Engineer: A methionine on an exposed strand sits in the middle of this site. The target is a blue (type 1) copper domain-containing protein from Deinococcus: MDKRLIIGTLTGLGLLAACMPSMAQTTTPAAAPAAQAVAKPTEITMKLNEWTMGMDMPDMKVKGAVTFNLENVGKFPHTLAIRGKIGDKDIMISSAVLKAGEKTSLTVTLPAGTYTTYCPVGKHEAQGMKADLVVE

The starting design is an 87-residue minibinder: EAFIFTSEDLRRFGRMPRATLERFLREVARQMPGMSDAQIRELRRRLLEILNSGKSDKEKFFEIFGVLVEFGIPESLIMLLRAMLRA

In silico complex, binder last:
Amino acid sequence: MDKRLIIGTLTGLGLLAACMPSMAQTTTPAAAPAAQAVAKPTEITMKLNEWTMGMDMPDMKVKGAVTFNLENVGKFPHTLAIRGKIGDKDIMISSAVLKAGEKTSLTVTLPAGTYTTYCPVGKHEAQGMKADLVVE
Amino acid sequence: EAFIFTSEDLRRFGRMPRATLERFLREVARQMPGMSDAQIRELRRRLLEILNSGKSDKEKFFEIFGVLVEFGIPESLIMLLRAMLRA
Repeated sequence: MDKRLIIGTLTGLGLLAACMPSMAQTTTPAAAPAAQAVAKPTEITMKLNEWTMGMDMPDMKVKGAVTFNLENVGKFPHTLAIRGKIGDKDIMISSAVLKAGEKTSLTVTLPAGTYTTYCPVGKHEAQGMKADLVVE
Repeated sequence: EAFIFTSEDLRRFGRMPRATLERFLREVARQMPGMSDAQIRELRRRLLEILNSGKSDKEKFFEIFGVLVEFGIPESLIMLLRAMLRA
């Protein structure tokens, strides 16, 4: 089962332009607009290890939603966490903790901005488990 | 599954009352029979060291969360702690 997390569901005033299927600009709105199909997320694989996030994309720049496919290929427990700001407010998102050999997926939709992906376990971030995520 | 912590959650974790910490540790002991008494004492020590530090509430949150995941505290118990702090 995909784990999907949508942050800042107010994302994009542009949703109005995209959400409304060519509703006649005016008048006889026939029906509630059909729910707009969600664009497929960008997929990034992270092979978490000591001491790297192990992503398969050297610079994580994405549009819209992103799915992280996580596998702990190291010996210590590891987690993907994402921190940053939406507006002036801090936020942190975390996946489940992965024991050695475990896999999971995490899908997030974040407003445009720069976020930090990292492992929050112990001192793993300081040891190198950190990478920027740029949402365009 | 993903878990979200807002700015208010960060502040509440950083300002965790001692009574809430002890209530949480009792739940850890009850729900995680694989954790020894020594491990729970070490968890308490680590969390109190952070809470008694002079760091900002935000810095305390990130360190607290890191300790919880390091000790293998499951997401359900971390969410329970968040709920205790939101009450």

How do they meet?

Analyst: The binder's strand pairs with the target's along D90, M92 and S94, while binder residues F5, F61, F62 and F65 surround that methionine, M92. Every structure and outcome here is computed, not measured.

Engineer: Suppose F65→L and E75→Q are present in the first round. Does the design become a poorer binder?

Analyst: Yes, a far poorer one is predicted. In the parent sequence, F65 in helix 4 rests on target M92, S94 and P120, while E75 in helix 5 touches A96 and hydrogen-bonds to the V97 backbone. The variant cannot be placed reliably, so its contacts are unknown. Losing the ring may matter, but neither mutation is isolated.

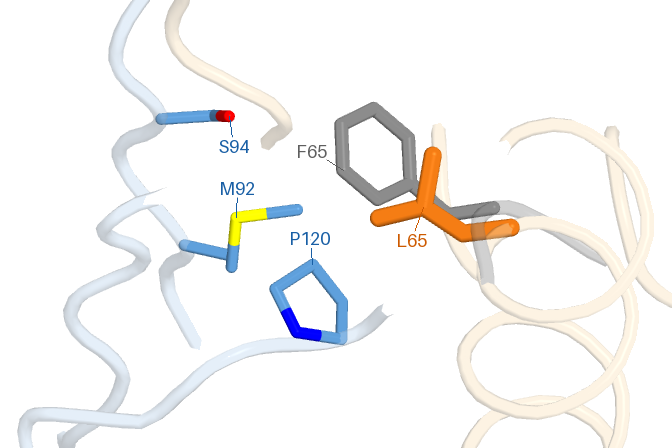
F65→L near target M92, S94 and P120, with the old side chain gray, the new one orange and target residues blue. These views use one predicted model apiece and draw its polar contacts as dashes; the text counts only contacts that most of the models share.

Engineer: Does L10→M make the binder stickier?

Analyst: Yes, it is predicted to be stickier. L10 in helix 1 touches only target D90, whereas methionine also reaches I91 and M92. Its longer, flexible chain probably fills space beside the paired strands. M10 joins the parent sequence.

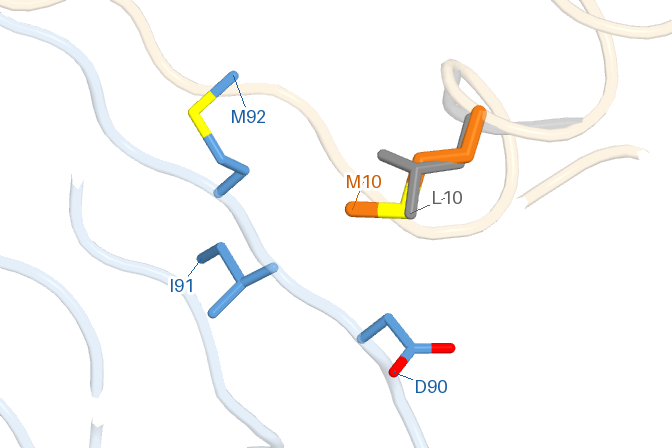
L10→M with target D90, I91 and M92.

Engineer: Is binding impaired by K55→L with F62→Y?

Analyst: No, predicted binding is preserved. Loop position 55 makes no lasting target contact with either side chain. In helix 4, Y62 lies against target R83 and M92 as phenylalanine does, suggesting room for the hydroxyl. The parent sequence stays as it is.

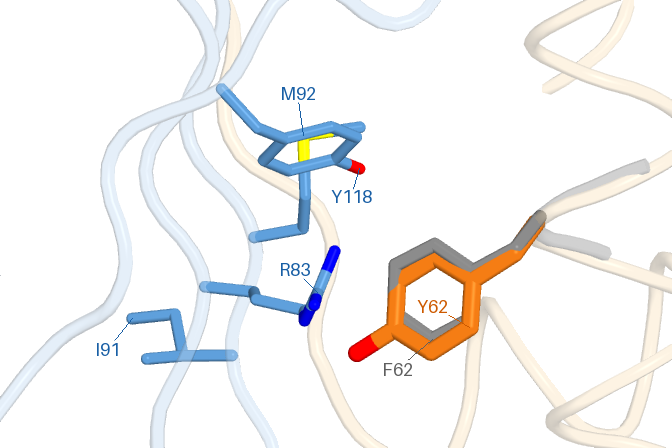
F62→Y with target R83, I91, M92 and Y118.

Engineer: Should I prioritize L68→F when choosing which binders to make?

Analyst: No, deprioritize it; predicted binding falls sharply. Neither residue at this helix 4 position steadily touches the target, yet neighboring V69 loses its contact with target P120. The bulkier ring may disturb the binder's own packing and shift the helix.

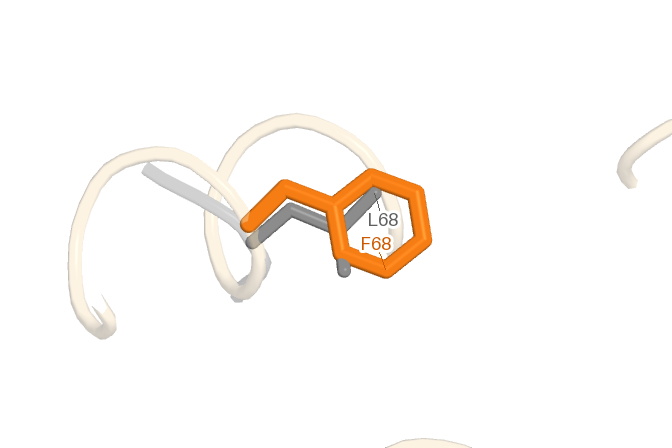
L68→F, with no target residue close enough to be drawn.

Engineer: Should I expect I4→Y with F62→W to boost binding?

Analyst: No, expect a steep decline. I4 on the binder's strand touches target L5, I7, I91 and I93, and tyrosine keeps only the last two. W62 retains target R83 but loses M92. Both larger rings may fit these nonpolar surfaces poorly, though their effects cannot be separated.

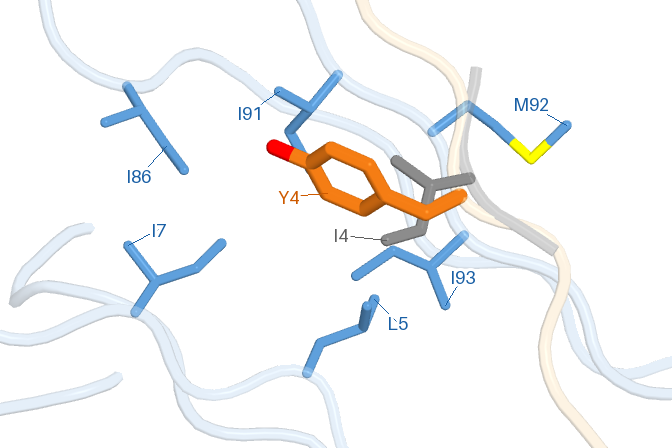
I4→Y with target L5, I7, I91 and I93.

Engineer: Suppose the next round brings F3→Y and F62→D. Is that a poorer binder?

Analyst: Yes, a much poorer one in the predictions. Strand position 3 keeps its backbone hydrogen bond to target S94. D62 forms a salt bridge with target R83 and a hydrogen bond to Y118, but leaves M92 and sits near the negatively charged E125. Binder V69 also loses P120. The new polar contacts seem a poor exchange for the ring's packing, although both mutations are in play.

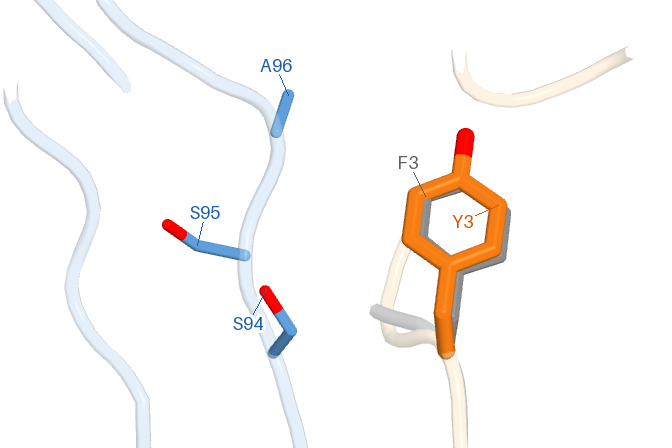
F3→Y with target S94, S95 and A96.

Engineer: Does F5→L make it stickier?

Analyst: No, it is modelled as less sticky. Both residues at this strand position touch target M92 and hydrogen-bond to it backbone to backbone, so the contacts don't explain the drop. A flat ring may cover the methionine better than a branched chain.

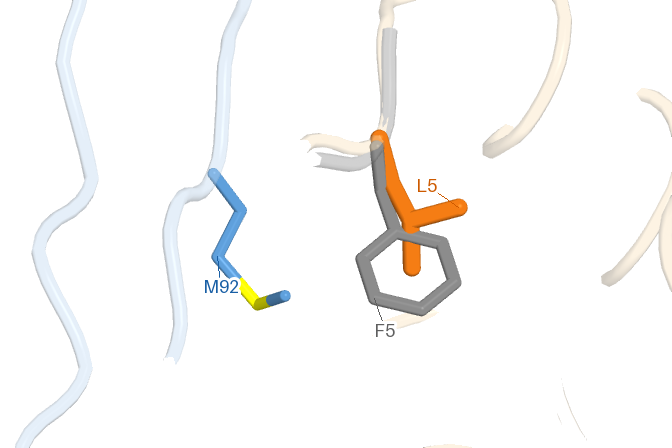
F5→L with target M92.

Engineer: Is binding impaired by S7→V with E75→N?

Analyst: Yes, predicted binding is impaired. V7 in helix 1 keeps the backbone pairing with target D90 and leans on K89 and D90, but lacks serine's additional hydrogen bond to the D90 backbone. E75 rests on target A96, whereas N75 only grazes S94 through V97. Either mutation could be responsible.

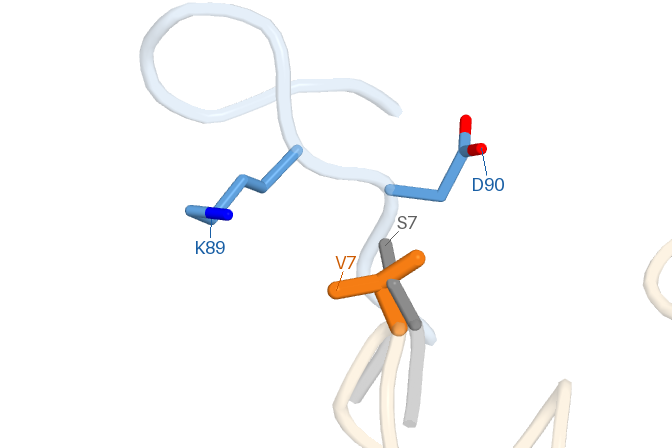
S7→V with target K89 and D90.

Engineer: Should I prioritize F65→D with V69→F?

Analyst: No, deprioritize the pair; computed binding falls. D65 only skims target M92 and P120, which F65 covers along with S94. Further along helix 4, F69 keeps valine's contacts with target V97, P120 and V121. Binder F3 gains contact with A96, and binder G66 a backbone hydrogen bond to G122. Placing a charge by a nonpolar patch plausibly outweighs those gains, but F69 may contribute too.

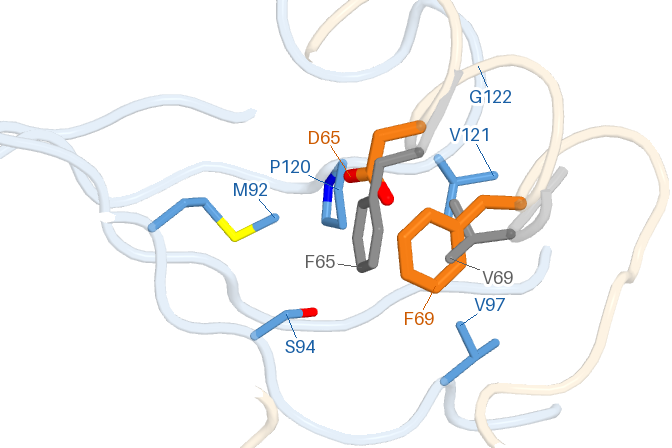
F65→D and V69→F with target M92, S94, V97, P120, V121 and G122.

Engineer: Should I expect a boost from E1→Q with F3→Y?

Analyst: Yes, a boost is predicted. The binder's terminal E1 has a backbone hydrogen bond with target A96, while Q1 only brushes that region. Y3 keeps the backbone bond to target S94 and adds packing against S95. The added packing or the removed charge might help. Both mutations enter the parent sequence.

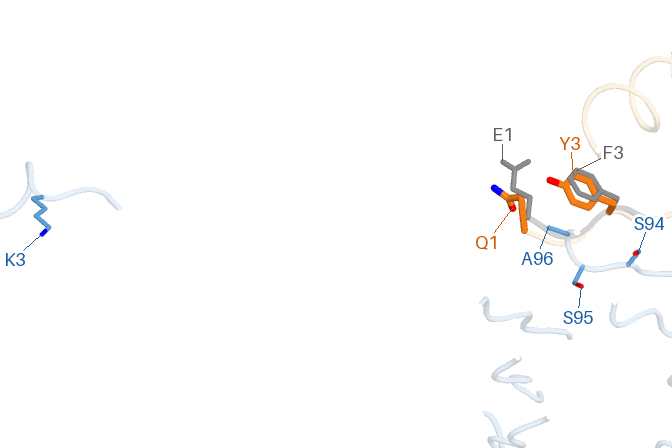
E1→Q and F3→Y with target K3, S94, S95 and A96.

Engineer: Suppose Y3→S follows. Does it become a poorer binder?

Analyst: No, it is predicted to be about as good as before. Serine keeps the backbone bond to target S94 but loses S95, and binder E75 lets go of A96 and V97. This suggests that backbone pairing matters more here than the ring. The parent sequence keeps Y3.

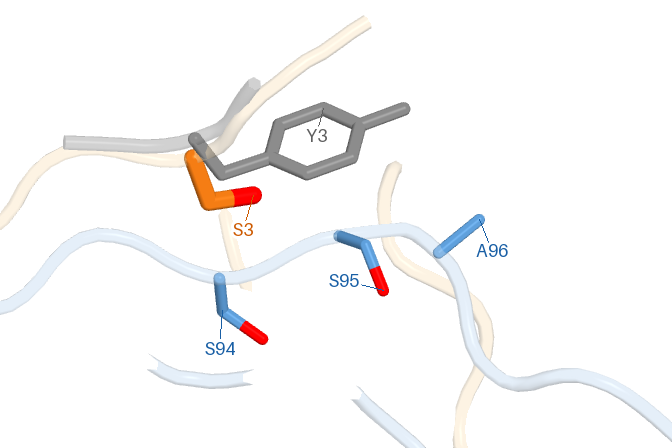
Y3→S with target S94, S95 and A96.

Engineer: Does F62→N make it stickier?

Analyst: No, less sticky, by prediction. Asparagine touches and hydrogen-bonds to target Y118 but gives up R83 and M92. Binder V69 loses P120, although E75 gains packing on V97. This round isolates position 62, and it fits the idea that the side chain needs to reach M92, as phenylalanine and tyrosine do.

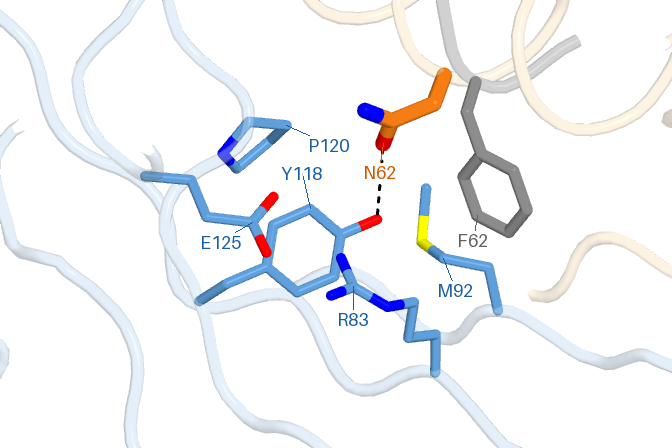
F62→N with target R83, M92, Y118 and P120.

Engineer: Is binding impaired by E75→W?

Analyst: Yes, impairment is expected. Glutamate touches target A96 and hydrogen-bonds to the V97 backbone. Tryptophan loses that bond and lies against S94 and A96. Its rigid bulk may sit awkwardly where the target's strand becomes a loop.

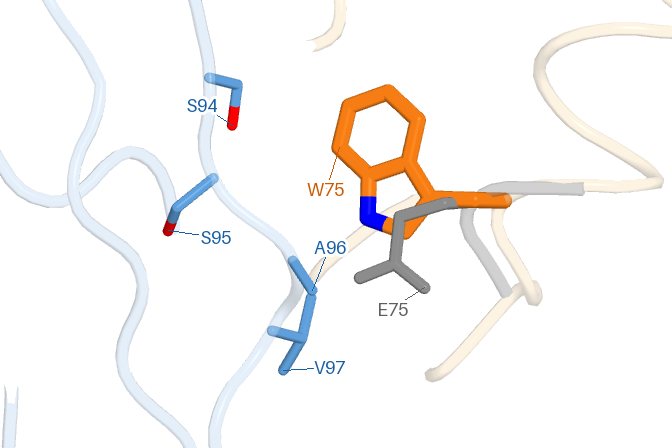
E75→W with target S94, S95, A96 and V97.

Engineer: Should I prioritize A2→P?

Analyst: No, deprioritize it; modelled binding falls. Just before the binder's strand, A2 lightly touches target I93, S94 and L106. Proline settles onto L106, while binder Y3 shifts its packing from S95 to S94. Proline's constrained backbone may distort the entry into the strand.

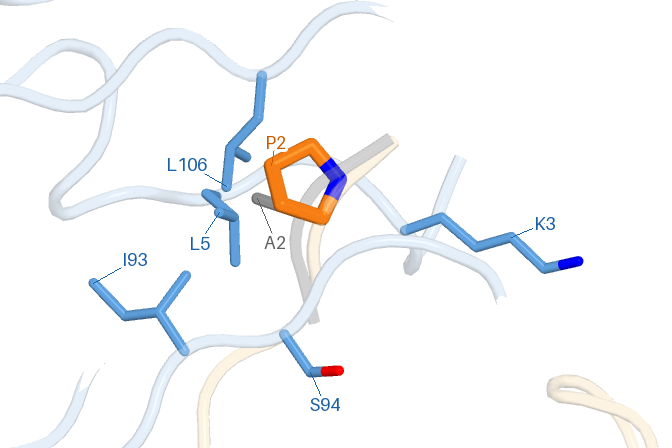
A2→P with target I93, S94 and L106.

Engineer: Should I expect K58→L to boost binding?

Analyst: No, expect a decline. K58 in helix 4 forms a salt bridge with target D90, despite lying near the positive K85. Leucine still touches D90 but cannot pair with its charge. The bridge appears to be worth more than relief from that repulsion.

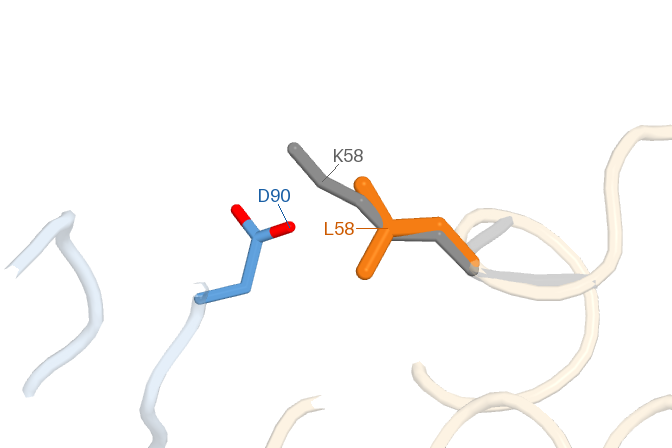
K58→L with target D90, the old binder laid onto the new pose.

Engineer: Suppose E75→M is present. Is the binder poorer?

Analyst: No, it is predicted to be better. Methionine gives up glutamate's packing on target A96 and its bond to V97, only grazing S94 through V97, while binder Y3 gains packing on S94. Methionine's own contacts don't explain the gain, though a flexible, uncharged chain may let its neighbors settle. M75 joins the parent sequence.

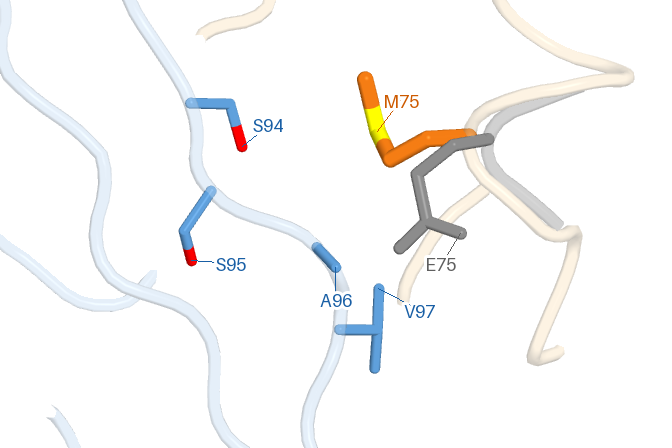
E75→M with target S94, S95, A96 and V97.

Engineer: Which design ranks best overall?

Analyst: The one carrying E1→Q, F3→Y, L10→M and E75→M. It is predicted to bind far better than the start, with a confidently modelled interface: QAYIFTSEDMRRFGRMPRATLERFLREVARQMPGMSDAQIRELRRRLLEILNSGKSDKEKFFEIFGVLVEFGIPMSLIMLLRAMLRA

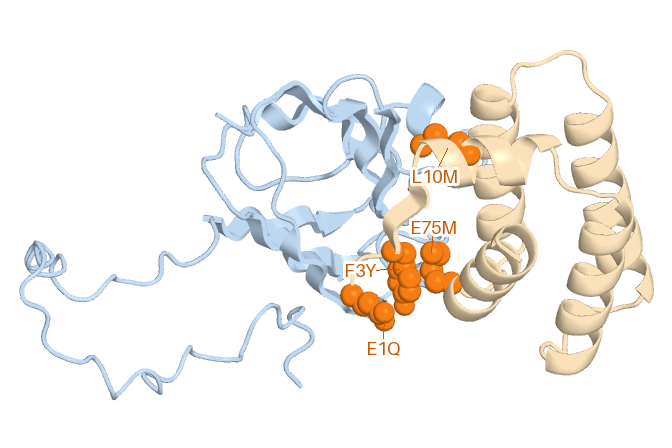
The final complex, with the target pale blue, the binder pale orange and side chains that differ from the start as orange spheres.

Engineer: What does this target want from a binder?

Analyst: The predictions favor backbone pairing from binder positions 3, 5 and 7 to target S94, M92 and D90, with binder I4 against I91 and I93. They favor a nonpolar enclosure for M92, built from methionine at 10, phenylalanine at 5, 61 and 65, and phenylalanine or tyrosine at 62. At the edges, binder K58 pairs with target D90, and binder V69 meets V97, P120 and V121. Position 3 tolerates a small side chain, while 75 does better with methionine than with glutamate or tryptophan.

They disfavor leucine at 5 or 58, proline at 2, phenylalanine at 68 and asparagine at 62. Paired mutations also caution, less conclusively, against aspartate or tryptophan at 62 and against removing the ring at 65. Above all, they favor keeping the packing around M92 over trading it for polar contacts.